# Fitting a nanobody to thiamine-phosphate synthase

A protein surface that mixes nonpolar and charged groups poses a chemical problem: a binder must displace water while compensating the polar atoms it buries. Thiamine-phosphate synthase from Candidatus Accumulibacter vicinus presented such a site to a nanobody. All structures and binding effects described here were predicted by computation, not measured.

Target sequence: MAAELERLQHALANGLRLFQVRDKTLPPRQRHAFARQVMALAARHEQVGVLINDDQELARTVGARGVHLSSQRLWQTDRRPDFTCVAASCHSAADLARAAELGLDFVVLGPLLPTASHPEAAGIGWSAFAQLVERSPLPVYALGGLQPEMLDTARSCGGQGIALMRGWR

Starting nanobody: QVQLVESGGGLVQAGGSLRLSCAASRSDIRLYKMGWYRQAPGKQRELVADINSRGFTNYADSVKGRFTIARDNAKNTAYLQMNSLKPEDTAVYYCNAIEYGRGGERLWGQGTQVTVSS

Computed backbone of the complex, before any changes:
């Protein structure tokens, strides 16, 4: 927790302004305490938005900008959560359509390329990404196996940009 | 940070038309959701229309079918075409931008007055 807050402080000093809190391994009390510390650190900087992964109640309690829905929660949610910013993780055309039905603000689509955690899985690739994005009414960020230098590739395929899985590292 | 300058407001008779422009500088509007809000005297600022970076639009019920929001990314400009104007449309109109990757905070222009006479 302290090491992650130190890394966040460094990322904020270097321009990070929108990110999600998604540690699901901590007990509920520790998750809430971490989220409050993140909010306090973010409050020291202008124009910073924090998204809480899935937990709407925590997001309201700490005053987060919004939530980022997992693909599972995307299908469990009947209405757009009442937050300024709501995003979701998507893996398919069906997920993209569901996010659009809910009126979400943007989505993250992946995995694009093989990741360190699943090097044998090919990912959907840039061609499939472009085809899915072409029909999306929402902005789409590319995710999975990406390097920052691939931003131009993502945008040439119609994406809004890229997302990096490991938060602010 | 994006800077927004509105233009195109003025005095018009009921039933008339105006087109508002919002010229952006210092950033590419492709990164933003663009919108128009309005504020009448004594009332809260309210959404009129917005358009996301993909070109999908949302309108207040009171203006559907009469107003059209558009974006011209090449000219770095957003527009609000207002047709069939009513005295109730009288307000200061504000352009607005939200950048998805910069905290989702709203950035505003200076406003332009629209007055619709009966």
């Amino acid at each position: 927790m302290a090491a992650e807050l130190e890394r966040l402080q460094h990322a904020l000093a270097n321009g990070l302004r929108l990110f999600q809190v998604r540690d699901k391994t901590l007990p509920p009390r520790q998750r809430h305490a971490f989220a409050r510390q993140v909010m306090a650190l973010a409050a020291r900087h202008e124009q910073v938005g924090v998204l809480i992964n899935d937990d709407q109640e925590l997001a309201r309690t700490v005053g987060a900008r919004g939530v980022h829905l997992s693909s599972q929660r995307l299908w469990q949610t009947d209405r757009r959560p009442d937050f300024t910013c709501v995003a979701a993780s998507c893996h398919s055309a069906a997920d993209l359509a569901r996010a659009a039905e809910l009126g979400l603000d943007f989505v993250v689509l992946g995995p694009l390329l093989p990741t360190a955690s699943h090097p044998e899985a090919a990912g959907i690739g840039w061609s499939a990404f472009a085809q899915l994005v072409e029909r999306s009414p929402l902005p789409v960020y590319a995710l999975g196996g990406l390097q920052p230098e691939m931003l131009d590739t993502a945008r040439s395929c119609g994406g809004q940009g890229i997302a990096l899985m490991r938060g602010w590292r | 940070q994006v800077q927004l300058v509105e233009s195109g407001g003025g005095l018009v008779q009921a039933g008339g038309s105006l087109r508002l422009s919002c010229a952006a500088s210092r950033s590419d509007i492709r990164l933003y959701k663009m919108g128009w809000y309005r504020q009448a005297p004594g009332k809260q600022r309210e959404l009129v229309a917005d358009i996301n970076s993909r070109g999908f639009t949302n309108y207040a019920d009171s203006v559907k079918g009469r107003f059209t929001i558009a974006r011209d990314n090449a000219k770095n400009t957003a527009y609000l075409q207002m047709n069939s104007l009513k005295p109730e449309d009288t307000a200061v109109y504000y352009c607005n931008a939200i950048e998805y990757g910069r905290g989702g905070e709203r950035l505003w222009g200076q406003g332009t007055q629209v007055t619709v006479s009966s």

Numbering ran sequentially along each chain, without an antibody scheme.

## 1. Positions 53, 54 and 103

The first candidate changed the binder's serine 53 to isoleucine and arginine 54 to asparagine in CDR2, and glycine 103 to phenylalanine in CDR3. It was predicted to bind worse than the start. Neither design could be placed reliably on the target, so contacts offered no explanation.

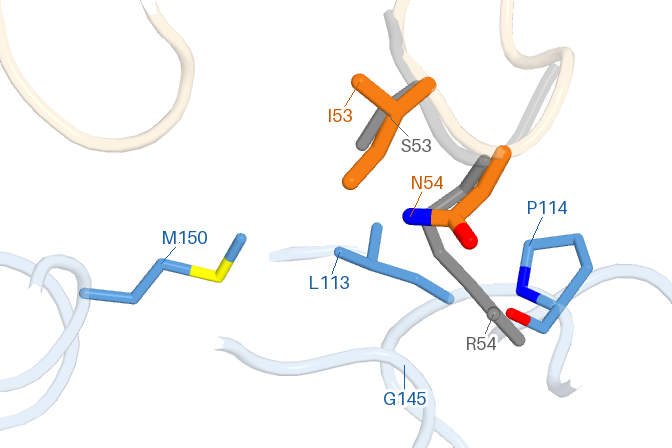
Serine 53 to isoleucine and arginine 54 to asparagine, overlaid near Pro114 and Met150, with old side chains gray, new ones orange and target residues blue. Throughout, dashed lines are the polar contacts of just the one model drawn; the text goes by what most predictions agree on, which may be fewer bonds.

## 2. Position 54

Changing arginine 54 to leucine alone was computed to be unfavorable. A positive charge gave way to hydrocarbon, but the binding geometry remained uncertain.

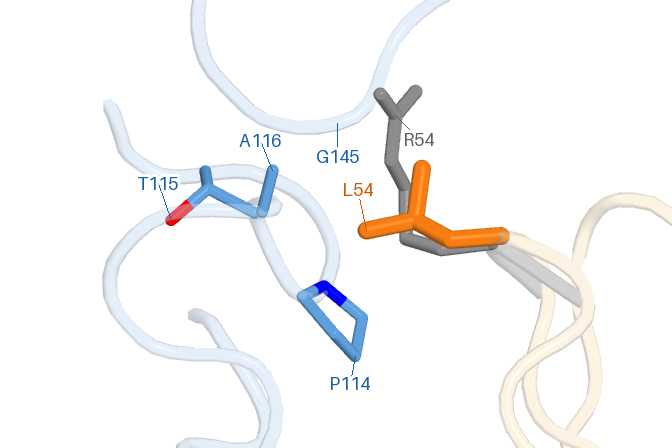
Arginine 54 to leucine, overlaid near target Pro114 and Thr115.

## 3. Position 54

Arginine 54 to asparagine gave a poorer predicted binder. The shorter, neutral amide produced no dependable pose, and the start remained the current lead.

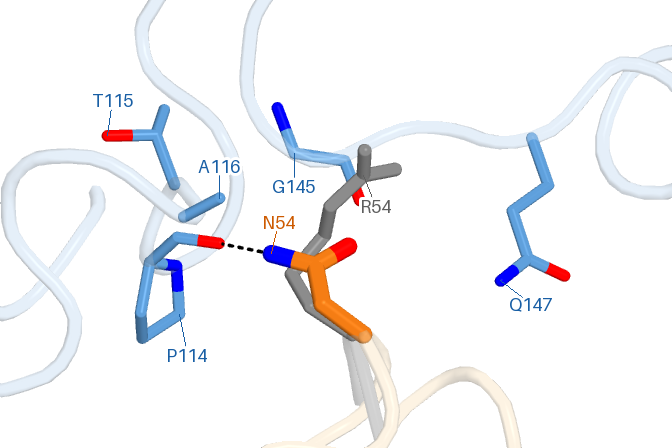
Arginine 54 to asparagine, overlaid near target Thr115 and Gln147.

## 4. Positions 100, 103 and 104

In CDR3, tyrosine 100 to valine, glycine 103 to serine and glycine 104 to glutamine were together expected to reduce affinity. With the docking still unresolved, the cause was unclear.

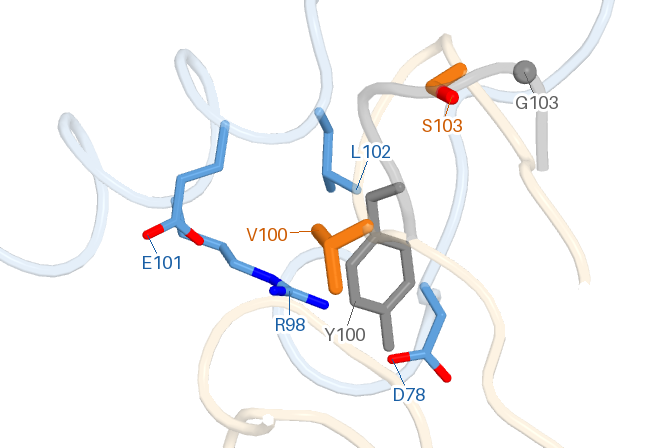
Tyrosine 100 to valine and glycine 103 to serine, overlaid near target Arg98 and Glu101.

## 5. Position 104

With glycine 104 to phenylalanine, the nanobody was predicted to bind far better, and this candidate became the current lead. A credible pose emerged, in which Phe104 rested against target Thr84, Cys85, Asp105 and Phe106 while its backbone hydrogen-bonded to target Arg65. The ring probably anchored CDR3 by supplying nonpolar surface that glycine lacked.

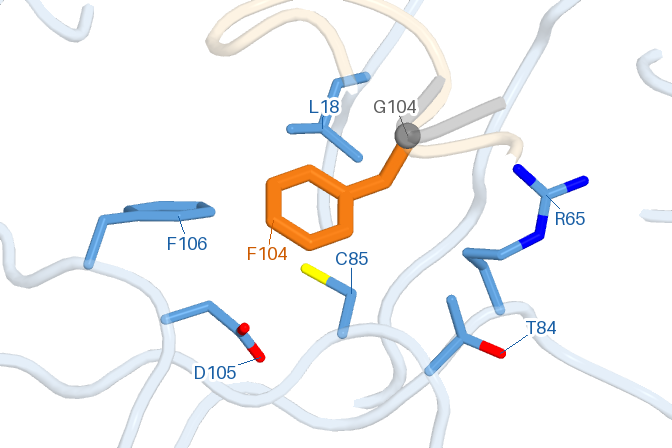
Glycine 104 to phenylalanine among target Arg65, Thr84, Cys85 and Phe106.

## 6. Position 52

Asparagine 52 to aspartate, in CDR2, was expected to reduce affinity sharply. Asn52 had hydrogen-bonded to the backbone of target Pro137, whereas the variant had no reliable pose. Proline's backbone offers only an acceptor, so exchanging a donating amide for a carboxylate likely broke that bond.

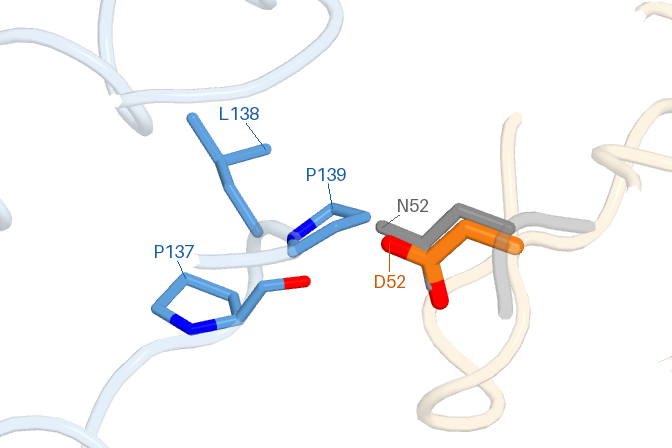
Asparagine 52 to aspartate, overlaid near target Pro137, Leu138 and Pro139.

## 7. Position 104

Changing phenylalanine 104 to aspartate made a far poorer predicted binder, whose placement became uncertain. The replacement removed the ring that had lain against target Cys85 and Phe106, and may also have introduced repulsion from target Asp105.

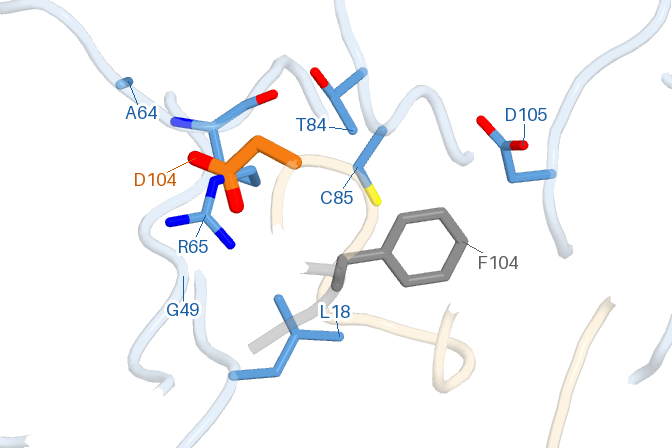
Phenylalanine 104 to aspartate, overlaid near target Thr84, Cys85 and Asp105.

## 8. Position 100

Tyrosine 100 to leucine was computed to be unfavorable. Tyrosine had contacted target Pro139 and Gln160, but leucine kept only Gln160. Hydrogen bonds from binder Ser53 to target Gln160 and from the binder's Gly101 backbone to target Tyr141 also disappeared.

Binder Phe104 gained contact with target Leu18, and binder Arg102 no longer sat close to the like charge of target Arg17, but these changes apparently could not make up for the missing ring.

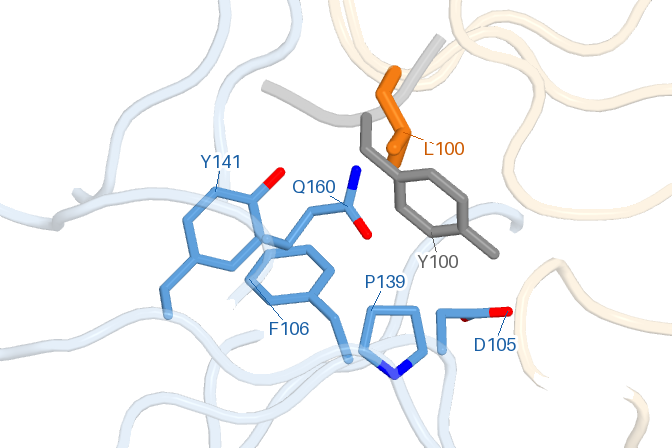
Tyrosine 100 to leucine beside target Pro139, Tyr141 and Gln160.

## 9. Position 53

The candidate carrying serine 53 to aspartate was predicted to bind far worse. Serine's hydrogen bond to target Gln160 gave way to glancing contact with Gln160 and Pro139. Binder Tyr100 and Gly101 also lost their respective contacts with target Gln160 and Tyr141, although binder Phe56 reached target Ala100. A carboxylate without a partner may have unsettled the region.

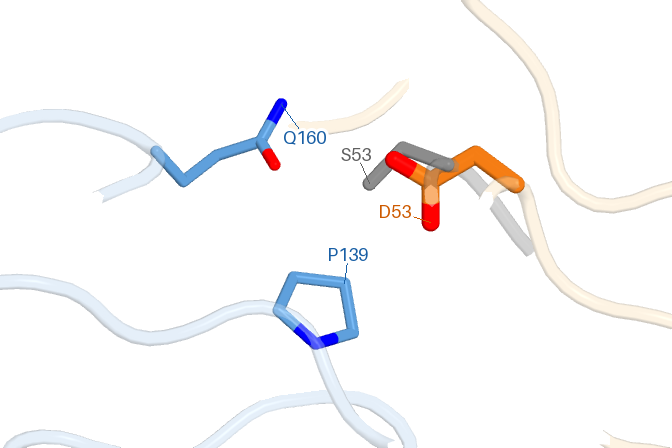
Serine 53 to aspartate beside target Pro139 and Gln160.

## 10. Position 31

Leucine 31 to tyrosine, in CDR1, was expected to enhance affinity and joined Phe104 in the current lead. Leucine had only grazed target Arg155 and Gln160. Tyrosine lay against both and added a backbone-mediated hydrogen bond with Gln160, plausibly because a broad ring suited these long polar side chains.

Elsewhere, binder Gly103 gained a backbone-to-backbone hydrogen bond with target Arg17, while binder Gly101 lost its bond to target Tyr141.

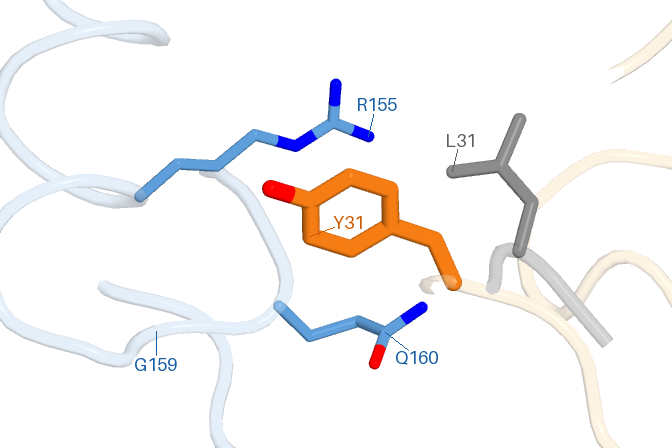
Leucine 31 to tyrosine beside target Arg155, Gly159 and Gln160.

## 11. Position 103

Glycine 103 to lysine yielded a poorer predicted binder. Glycine's backbone had hydrogen-bonded with target Arg17, Gln47 and Arg65, whereas lysine merely brushed target Gly15 and Arg17.

The pose shifted: binder Tyr100 left target Pro139 for Leu18 and Cys85, and binder Arg102 lost its bond to target Gln47. A new salt bridge between binder Glu99 and target Arg155 was seemingly too little compensation.

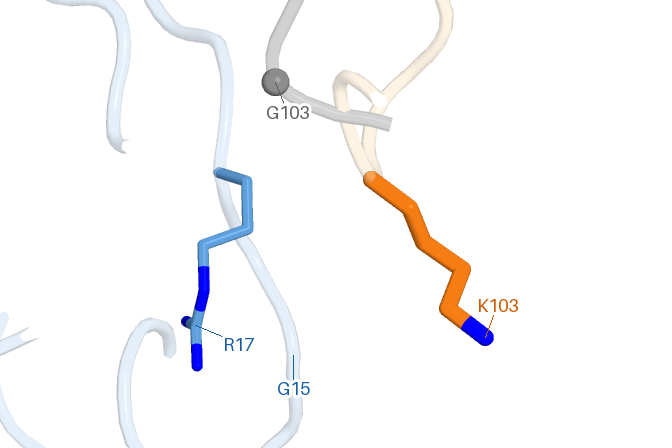
Glycine 103 to lysine, overlaid near target Gly15 and Arg17.

## 12. Position 103

Glycine 103 to glutamine was computed to be unfavorable. The backbone bonds again vanished, leaving faint contact with target Asn14 through Arg17. Binder Tyr100 exchanged target Pro139 for Asp105, and binder Arg102 again lost its hydrogen bond. Since neutral and charged replacements both disrupted this segment, it probably depended on glycine's small size or flexibility.

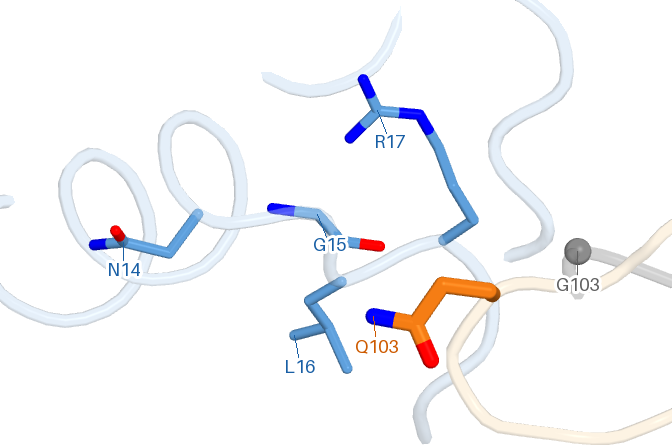
Glycine 103 to glutamine, overlaid near target Asn14 through Arg17.

## 13. Positions 31, 53 and 102

Combining tyrosine 31 to phenylalanine, serine 53 to lysine and arginine 102 to isoleucine was expected to reduce affinity greatly. No trustworthy pose remained. Binder Tyr31 and Ser53 had both engaged target Gln160, and Arg102 had bonded to target Gln47 and leaned on Arg17 despite their like charges. No single replacement could be blamed.

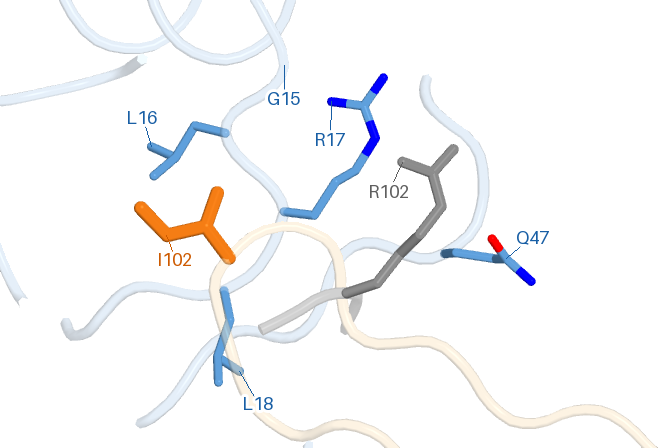
Arginine 102 to isoleucine, overlaid near target Arg17 and Gln47.

## 14. Position 105

Glutamate 105 to tyrosine, in CDR3, left predicted binding essentially unchanged, so the current lead stayed. Glutamate had scarcely reached target Gln47 and Arg65, while tyrosine packed against both and hydrogen-bonded to Arg65. Binder Arg102 lost its bond to Gln47, perhaps cancelling the gain.

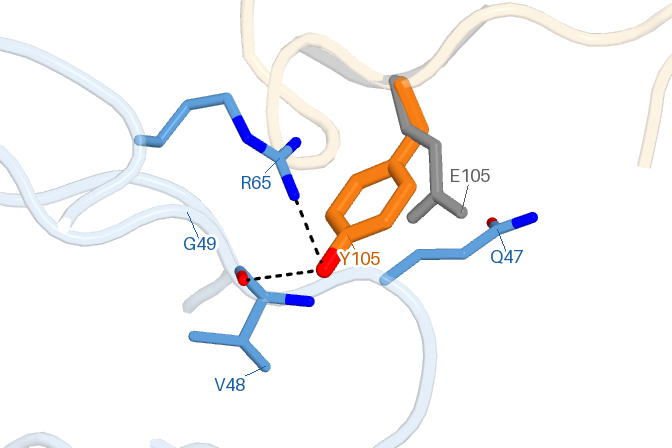
Glutamate 105 to tyrosine beside target Gln47 and Arg65.

## 15. Positions 54, 101 and 105

Together, arginine 54 to lysine, glycine 101 to serine and glutamate 105 to tyrosine gave a better predicted binder, which became the current lead.

Lys54 retained arginine's packing against target Pro137, Leu138 and Pro139 and its bond to the Val133 backbone, but lost those to Ser136 and Gly158. Ser101, like glycine, only skimmed target Arg17, Leu18 and Tyr141. Tyr105 again engaged target Gln47 and Arg65, this time with binder Arg102 still bonded to Gln47. That may have helped, but the contacts did not single out one replacement.

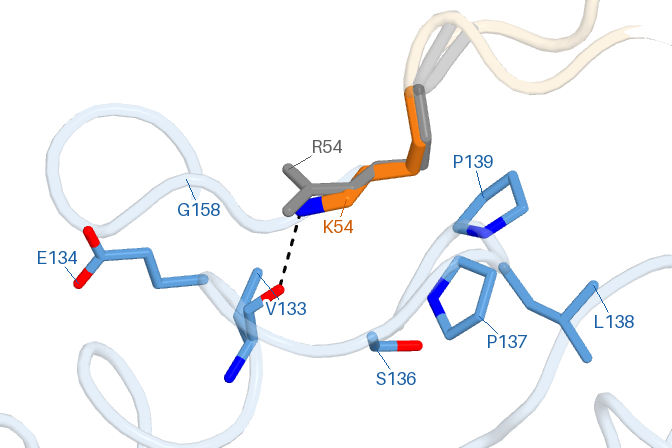
Arginine 54 to lysine beside target Val133, Pro137, Leu138 and Pro139.

## What the target asked of a binder

The best design overall was candidate 15, carrying Tyr31, Lys54, Ser101, Phe104 and Tyr105. It was predicted to bind far better than the start, with moderate confidence in its modelled interface.

Final sequence: QVQLVESGGGLVQAGGSLRLSCAASRSDIRYYKMGWYRQAPGKQRELVADINSKGFTNYADSVKGRFTIARDNAKNTAYLQMNSLKPEDTAVYYCNAIEYSRGFYRLWGQGTQVTVSS

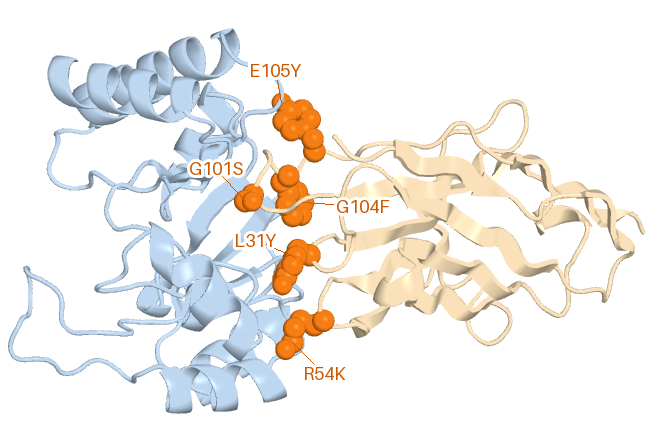
The final complex, with the target pale blue, the binder pale orange and side chains differing from the start as orange spheres.

The predictions favored aromatic side chains at three binder positions: above all Phe104 against target Thr84, Cys85 and Asp105, then Tyr100 against Pro139 and Gln160, and Tyr31 against Arg155 and Gln160. They also favored compact, neutral hydrogen-bonding residues at binder positions 52 and 53, and glycine at 103, where the backbone did the bonding.

Lys54, Ser101 and Tyr105 were favored as a set. Binder Lys33 formed a salt bridge with target Asp105, and binder Phe56 rested on target Pro137, though neither was varied.

The predictions argued against aspartate at binder positions 52, 53 or 104, leucine at 100, and long side chains at 103. Added contacts did not reliably improve predicted binding when they displaced existing ones.